Biochemist: The target is a NUDIX domain-containing protein from an Ignavibacteria bacterium, possibly just one domain of it: MPEIVSKIAEVFIYRKNNEKIEYLLLKRSEDEVYPGIWSIAGGKIKANETAFQTAYREMREETGLNAIHFYAVDTVNVFYEVSDDMFHLTPVFLAETDDTDVVLSDEHTEFKWAEYEEAYEDIHWSAWKKNLKVIEKTLKNENLFRTLKRIDIQII

The starting design is a 68-residue minibinder: QRRLNFREIVMEMVAKFKENGGRLSEDDMAFYIQQFQEDVDDGLVADDNKETFAMVVQQIQQQQEQQQ

In silico complex, binder last:
Amino acid sequence: MPEIVSKIAEVFIYRKNNEKIEYLLLKRSEDEVYPGIWSIAGGKIKANETAFQTAYREMREETGLNAIHFYAVDTVNVFYEVSDDMFHLTPVFLAETDDTDVVLSDEHTEFKWAEYEEAYEDIHWSAWKKNLKVIEKTLKNENLFRTLKRIDIQII
Amino acid sequence: QRRLNFREIVMEMVAKFKENGGRLSEDDMAFYIQQFQEDVDDGLVADDNKETFAMVVQQIQQQQEQQQ
């Protein structure tokens, strides 16, 4: 019987700059798996954390940024992996920041703020591209925006 | 009478599939498809989530066929 697992939490980080939405991309260090790719913040869910606690902790650790709004996105990546006989569900989070100073951890060597088209082109995995597309549409459509579930930062 | 959002629909479908020994009944499948369609009709589902839903349905159906 397939198990259901969530091993990773991911967070897309954006800012508003003169009414434009810009997404934060992070370039992975040469010491990491898949070195040099453009990625998003995230990491393994710790046994004593919820997925949203992991997502926010990883955001702060990897970028030094704090969110002014933090959301669960009404989407989920689901795939069945033959090698482990598991359904993998990856929750997706979204953070708005107004901080200007990114301070990278050792996991990344570069960062950039990119509008949708550049961010979509540059992030590495097709699953990330799909999630970014959902997020972009969500931020620009009032009905979809209402599907975001706000998470109170104080409970994180 | 709880209204399910897209993420809840997917998670409950997969949970029921596991609960039922790697099966999702025709009645349960119809229920989740209807919940999904209601969200689509109300403009609450991004287009890429429509593709994700179709893939989840397909994955469940393929797993059930392998058990036959």

How does it sit on the target?

Structural biologist: The binder is helical, and the prediction finds no dependable placement for it. Every structure and every change in binding here is computed, with nothing measured at the bench. Each trial alters the parent sequence, meaning the best design so far, and is compared with it.

Biochemist: Does N5D, in a binder loop, improve binding, or is it a liability?

Structural biologist: Neither; it's predicted to be neutral, so the parent sequence stays. The aspartate forms a salt bridge with target K149 but also lies against the like-charged target D74. Attraction and repulsion may cancel.

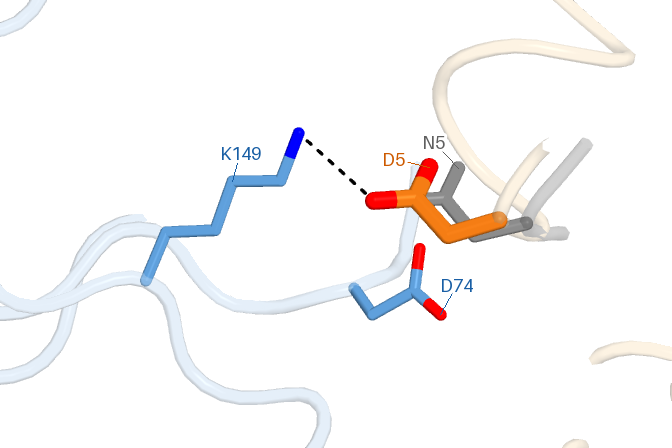
N5D with target D74 and K149, showing the old side chain in gray, the new one in orange and target residues in blue. Each close-up shows one of several predicted models, with close polar atoms joined by dashes; some don't hold up in repeat predictions, and the text doesn't count them.

Biochemist: Were the binder to carry R7S, in its first helix, how would it fare?

Structural biologist: Likely on par with the parent sequence, which stands. The small serine hydrogen-bonds to target D74, including through the backbone, but that brings no overall gain.

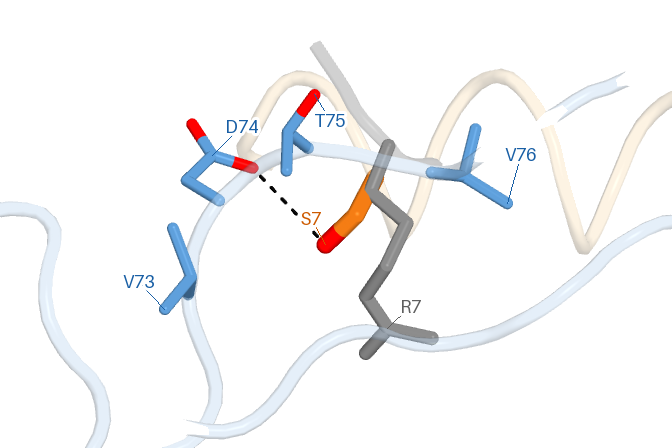
R7S with target V73, D74, T75 and V76.

Biochemist: Suppose I say D42V, in the second helix, would impair recognition. True?

Structural biologist: Not true; predicted recognition stays steady, and the swap is left behind. Trading a charge for a hydrophobic side chain here leaves the binder's placement as uncertain as before.

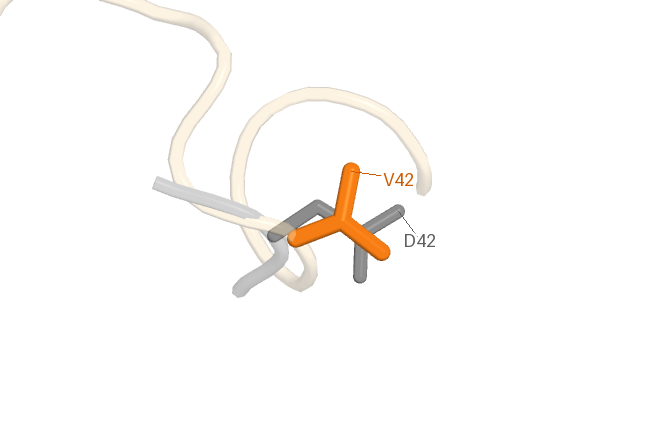
D42V, with no target residue near enough to draw.

Biochemist: Consider V10E in the first helix with D47V in the third. Do they raise, lower or preserve binding?

Structural biologist: They lower it in the prediction, and both are dropped. One adds a charge and the other removes one, but with no reliable pose before or after, contacts can't explain the loss.

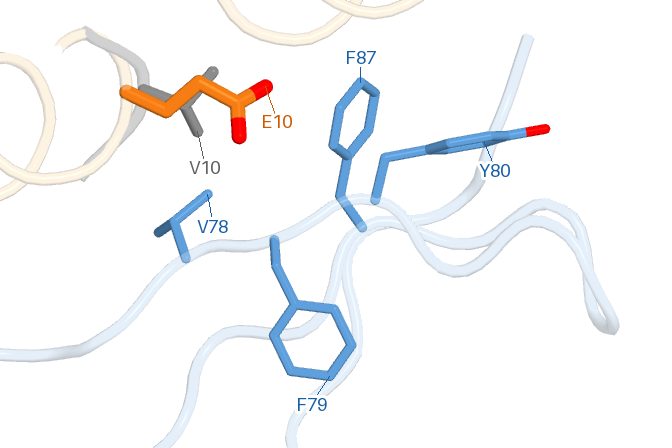
V10E with target V78, F79, Y80 and F87, the old binder laid onto the new pose.

Biochemist: Is the loop swap G43I a help or a liability?

Structural biologist: Neither, by the prediction, so the glycine stays. Isoleucine only grazes target L144, probably burying too little surface to matter.

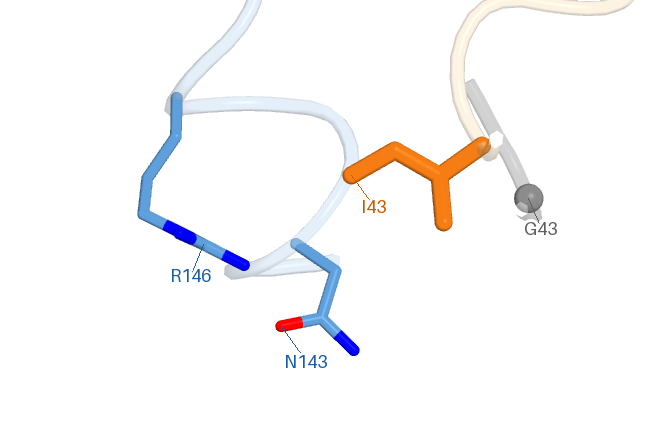
G43I with target N143 and R146.

Biochemist: How would the binder fare with V45Y in that loop, plus D48N and N49W in the third helix?

Structural biologist: Likely worse than the parent sequence, so none is kept. Adding aromatics and removing a charge yields no settled pose, and I can't single out a culprit.

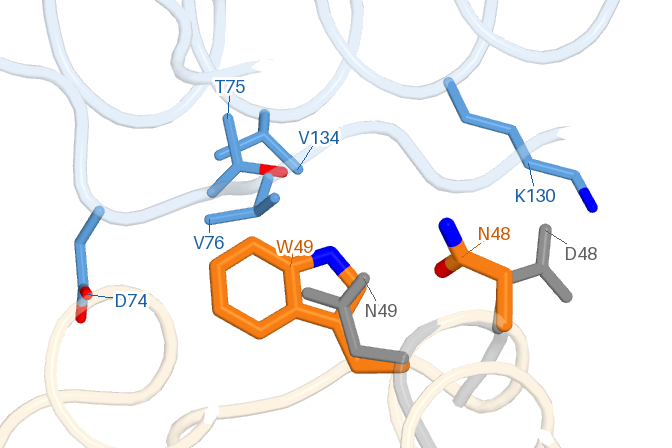
N49W and D48N with target D74, T75, V76, K130 and V134, the old binder laid onto the new pose.

Biochemist: R7Y with V10F, both in the first helix, would impair recognition. True?

Structural biologist: True, predicted recognition suffers, and the pair is discarded. Neither ring finds a dependable seat on the target, so there are no contacts to explain the decline.

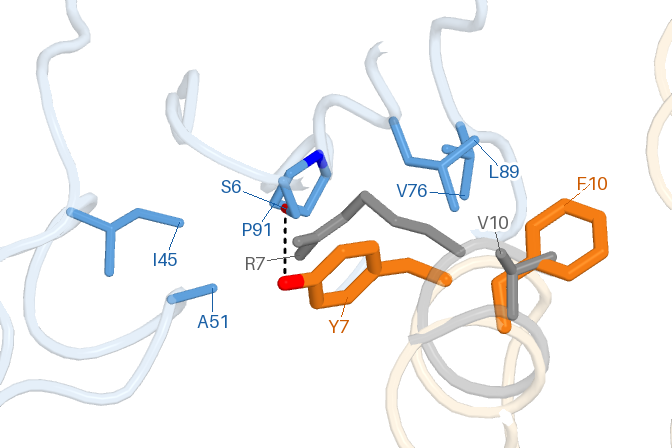
R7Y and V10F with target S6, I45, A51, V76, L89 and P91, the old binder laid onto the new pose.

Biochemist: Take M11F, in the same helix. Does it raise, lower or preserve binding?

Structural biologist: It raises predicted binding greatly, and this becomes the parent sequence. With methionine the binder had no settled position; phenylalanine nestles against target V76, L89 and P91. I infer that a rigid, flat ring fits this hydrophobic patch better than a flexible chain and anchors the binder.

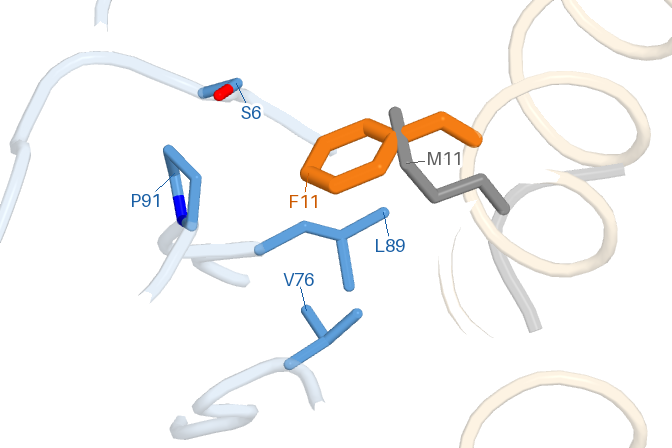
M11F with target S6, V76, L89 and P91.

Biochemist: Does V56D, in the third helix, improve binding, or is it a liability?

Structural biologist: It's a severe predicted liability, and is rejected. The valine rests against V78 on a target strand, whereas with aspartate the binder loses its defined pose. Burying a charge beside a hydrophobic surface is probably costly.

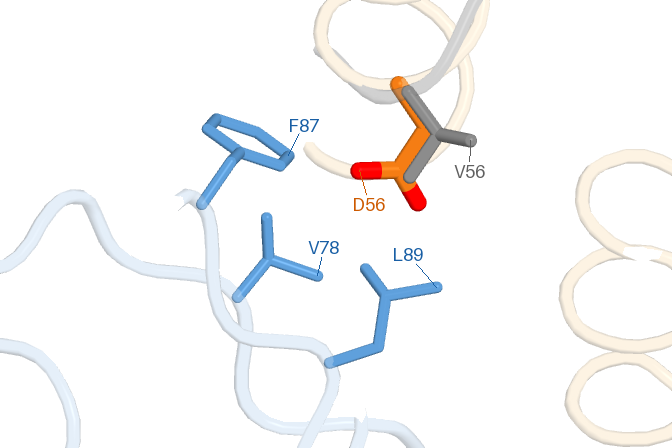
V56D with target V78, F87 and L89, the variant laid onto the earlier design's pose.

Biochemist: And were the binder to carry V56Q?

Structural biologist: Likely far worse than the parent sequence too, so valine stays. The packing against target V78 again gives way to an uncertain pose. Glutamine is uncharged, so charge can't be the whole story; the position seems to want a compact, nonpolar side chain.

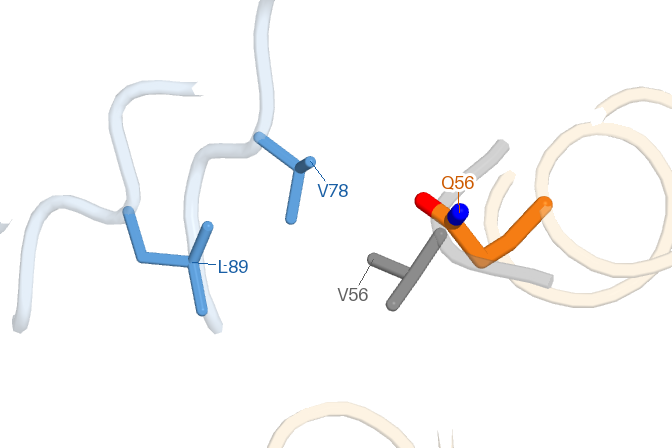
V56Q with target V78 and L89.

Biochemist: Would it be true to say that R7A with Q59I impairs recognition?

Structural biologist: No; predicted recognition improves, and both swaps enter the parent sequence. Alanine keeps the arginine's backbone hydrogen bond to target D74 and leans on that residue instead of target V76. In the third helix, isoleucine meets target I4 and F87 as glutamine did, and plausibly suits those hydrophobic partners better, though the trial can't divide the credit. Nearby, binder M55 takes over from V56 against target V78, binder V10 reaches target L89, and binder N49 hydrogen-bonds to target K130.

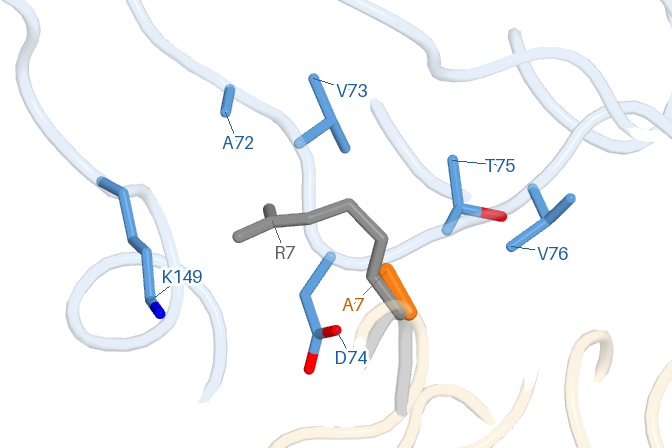
R7A with target A72, V73, D74, T75, V76 and K149.

Biochemist: Consider N49F, T52E and Q63W, all in the third helix. What happens to binding?

Structural biologist: It falls sharply in the prediction, and all are dropped. Binder N49 hydrogen-bonded to the target's D74 backbone, T75 and K130; phenylalanine merely packs against target T75, K130 and V134. Tryptophan keeps Q63's contact with target M1 but loses target I4 and the hydrogen bond to the target's P2 backbone. Glutamate turns T52's hydrogen bond with target K130 into a salt bridge, while binder D48 parts from target K130 and K133. The lost amide hydrogen bonds may matter most, but no swap is isolated.

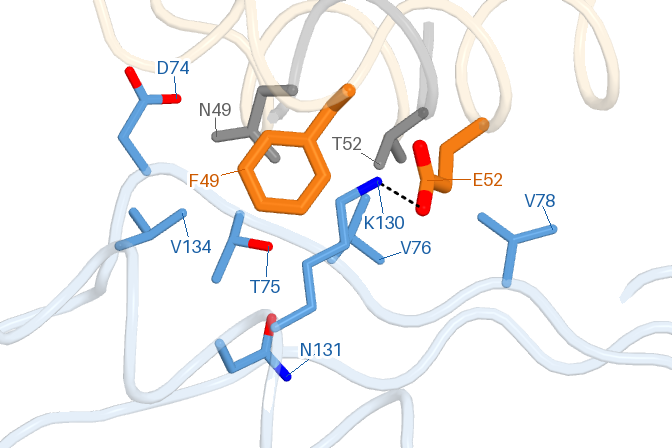
N49F and T52E with target D74, T75, V76, V78, K130, N131 and V134.

Biochemist: Does N5D help or hurt when combined with E38A and A46P?

Structural biologist: The set is predicted to help, and is carried forward. N5 already touched target D74; aspartate adds the salt bridge to target K149, despite the neighboring like charge. Position 38, in the second helix, has no lasting target contact either way. Proline extends A46's packing from target V134 to L144 and may stiffen the loop. Binder E51 gains a salt bridge to target K130, while binder D48 loses its bridge to target K133. N5D alone was neutral on the earlier parent sequence, and I can't assign this gain to any one swap.

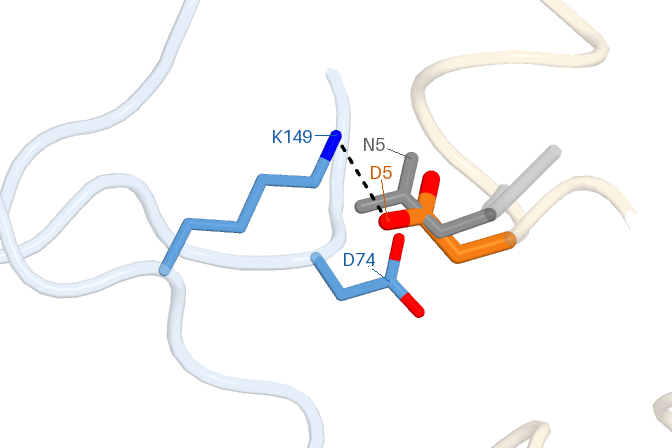
N5D with target D74 and K149.

Biochemist: How would a binder with K18R, V45T and E51R fare?

Structural biologist: Likely far worse than the parent sequence, which stands. In the first helix, K18 hydrogen-bonded to the backbone of target I4, whereas arginine only brushes target I4 and S6. Threonine gives up V45's faint touch on target L144, and the neighboring binder L44 and P46 lose target T147 and L144. Arginine at 51 forfeits the salt bridge to target K130 and could repel that lysine. Any of these might contribute.

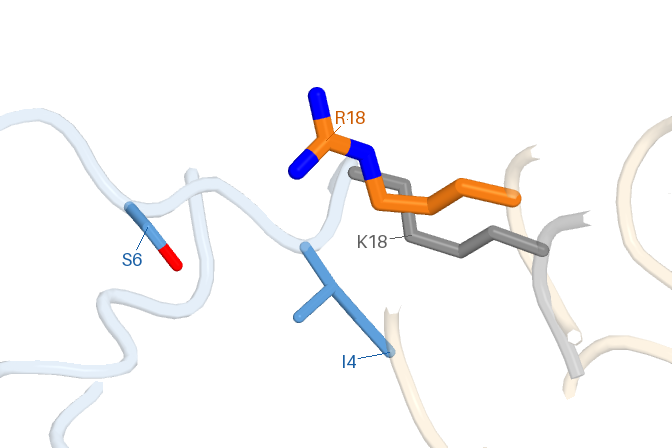
K18R with target I4 and S6.

Biochemist: E51W alone, in the third helix, would impair recognition. True?

Structural biologist: True, according to the prediction, so it isn't kept. The salt bridge to target K130 disappears, and tryptophan finds no steady partner in return. Binder D48 also slips off target K133.

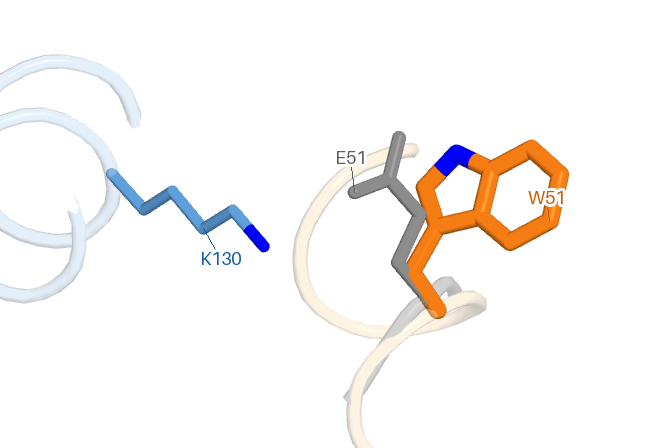
E51W with target K130.

Biochemist: Consider E51Q. Does it raise, lower or preserve binding?

Structural biologist: It lowers predicted binding, and glutamate stays. Glutamine has nearly the same shape, yet hardly reaches target K130. Together with the tryptophan result, that suggests the negative charge is what counts here.

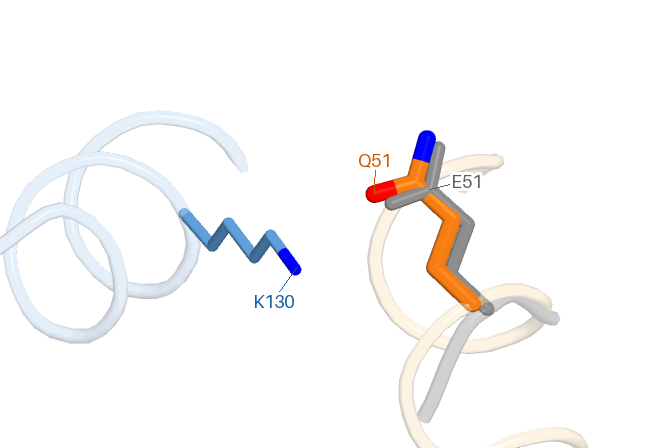
E51Q with target K130.

Biochemist: Is D48E, in the same helix, an improvement or a liability?

Structural biologist: A predicted improvement, and it joins the parent sequence. Aspartate lay against target K130, K133 and V134 and formed a salt bridge with target K137. Glutamate retains all that and also bridges to K133, presumably thanks to its extra methylene of reach. Elsewhere, binder T52 settles against target V78, and the backbone of binder G43 hydrogen-bonds to target N143.

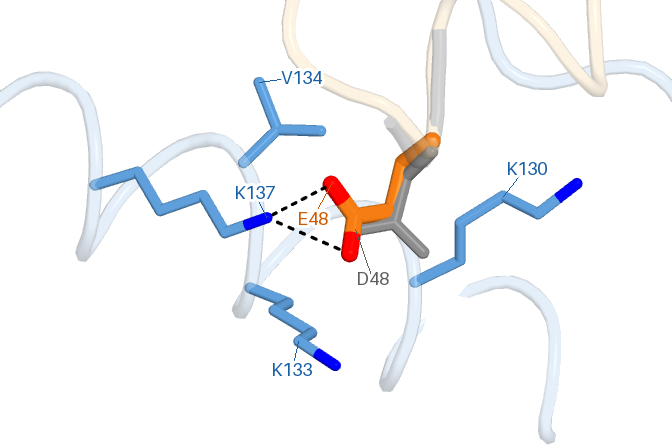
D48E with target K130, K133, V134 and K137.

Biochemist: Were the binder to carry G43S, how would it fare?

Structural biologist: Likely far worse, so the parent sequence holds. Glycine's backbone bonded to target N143; with serine, the whole placement becomes uncertain. The loop may need a backbone shape that glycine adopts most easily. G43I was neutral earlier, but that binder had no settled pose to lose.

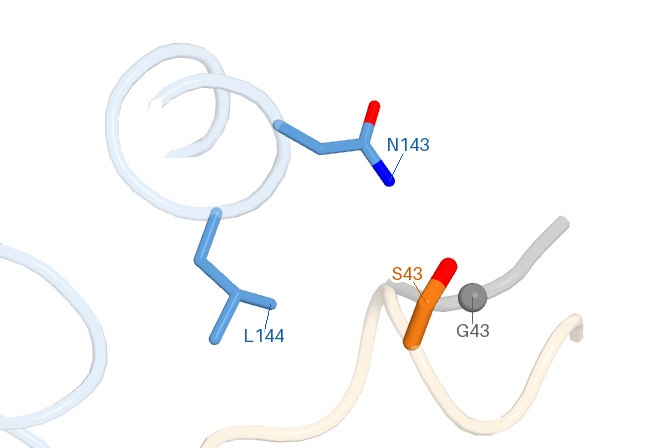
G43S with target N143 and L144, the variant laid onto the earlier design's pose.

Biochemist: Which design comes out best overall?

Structural biologist: The one carrying N5D, R7A, M11F, E38A, A46P, D48E and Q59I. It is predicted to bind far better than the start, with a confidently modelled interface. Its sequence is: QRRLDFAEIVFEMVAKFKENGGRLSEDDMAFYIQQFQADVDDGLVPDENKETFAMVVQIIQQQQEQQQ

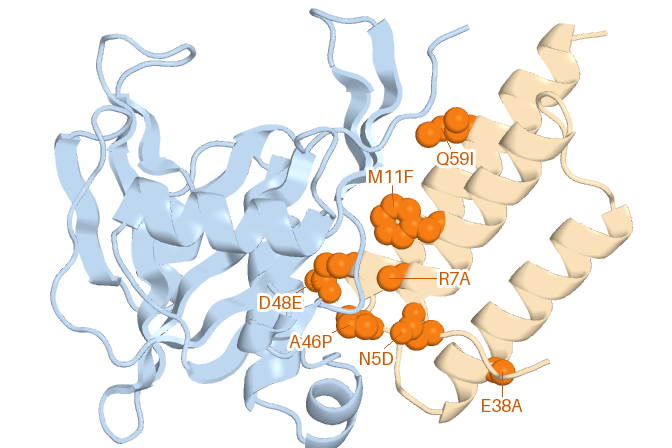
The final complex, with the target pale blue, the binder pale orange and side chains that differ from the start as orange spheres.

Biochemist: So what does this target want from a binder?

Structural biologist: The predictions favor a hydrophobic center. That means an aromatic ring at binder position 11 against target V76, L89 and P91, with binder V10 and V14 alongside, M55 on target V78, I59 on target I4 and F87, and a compact, nonpolar residue at 56.

Around it, they favor acidic side chains facing the target's lysines: binder E48 reaching K133 and K137, E51 paired with K130, and D5 and E8 with K149. The best model also uses hydrogen bonds from binder N49 to target D74 and T75, from the backbone at binder 6 and 7 to target D74, and from binder K18 and Q63 to the target's N-terminal backbone. The binder loop keeps G43 beside target N143, with L44 and P46 resting on target T147 and L144.

They disfavor polar residues at binder position 56, losing the negative charge at 51, and replacing glycine 43 once the loop is seated. Aromatics in place of the amides at 49 and 63 also look risky, though those were tried only alongside other swaps.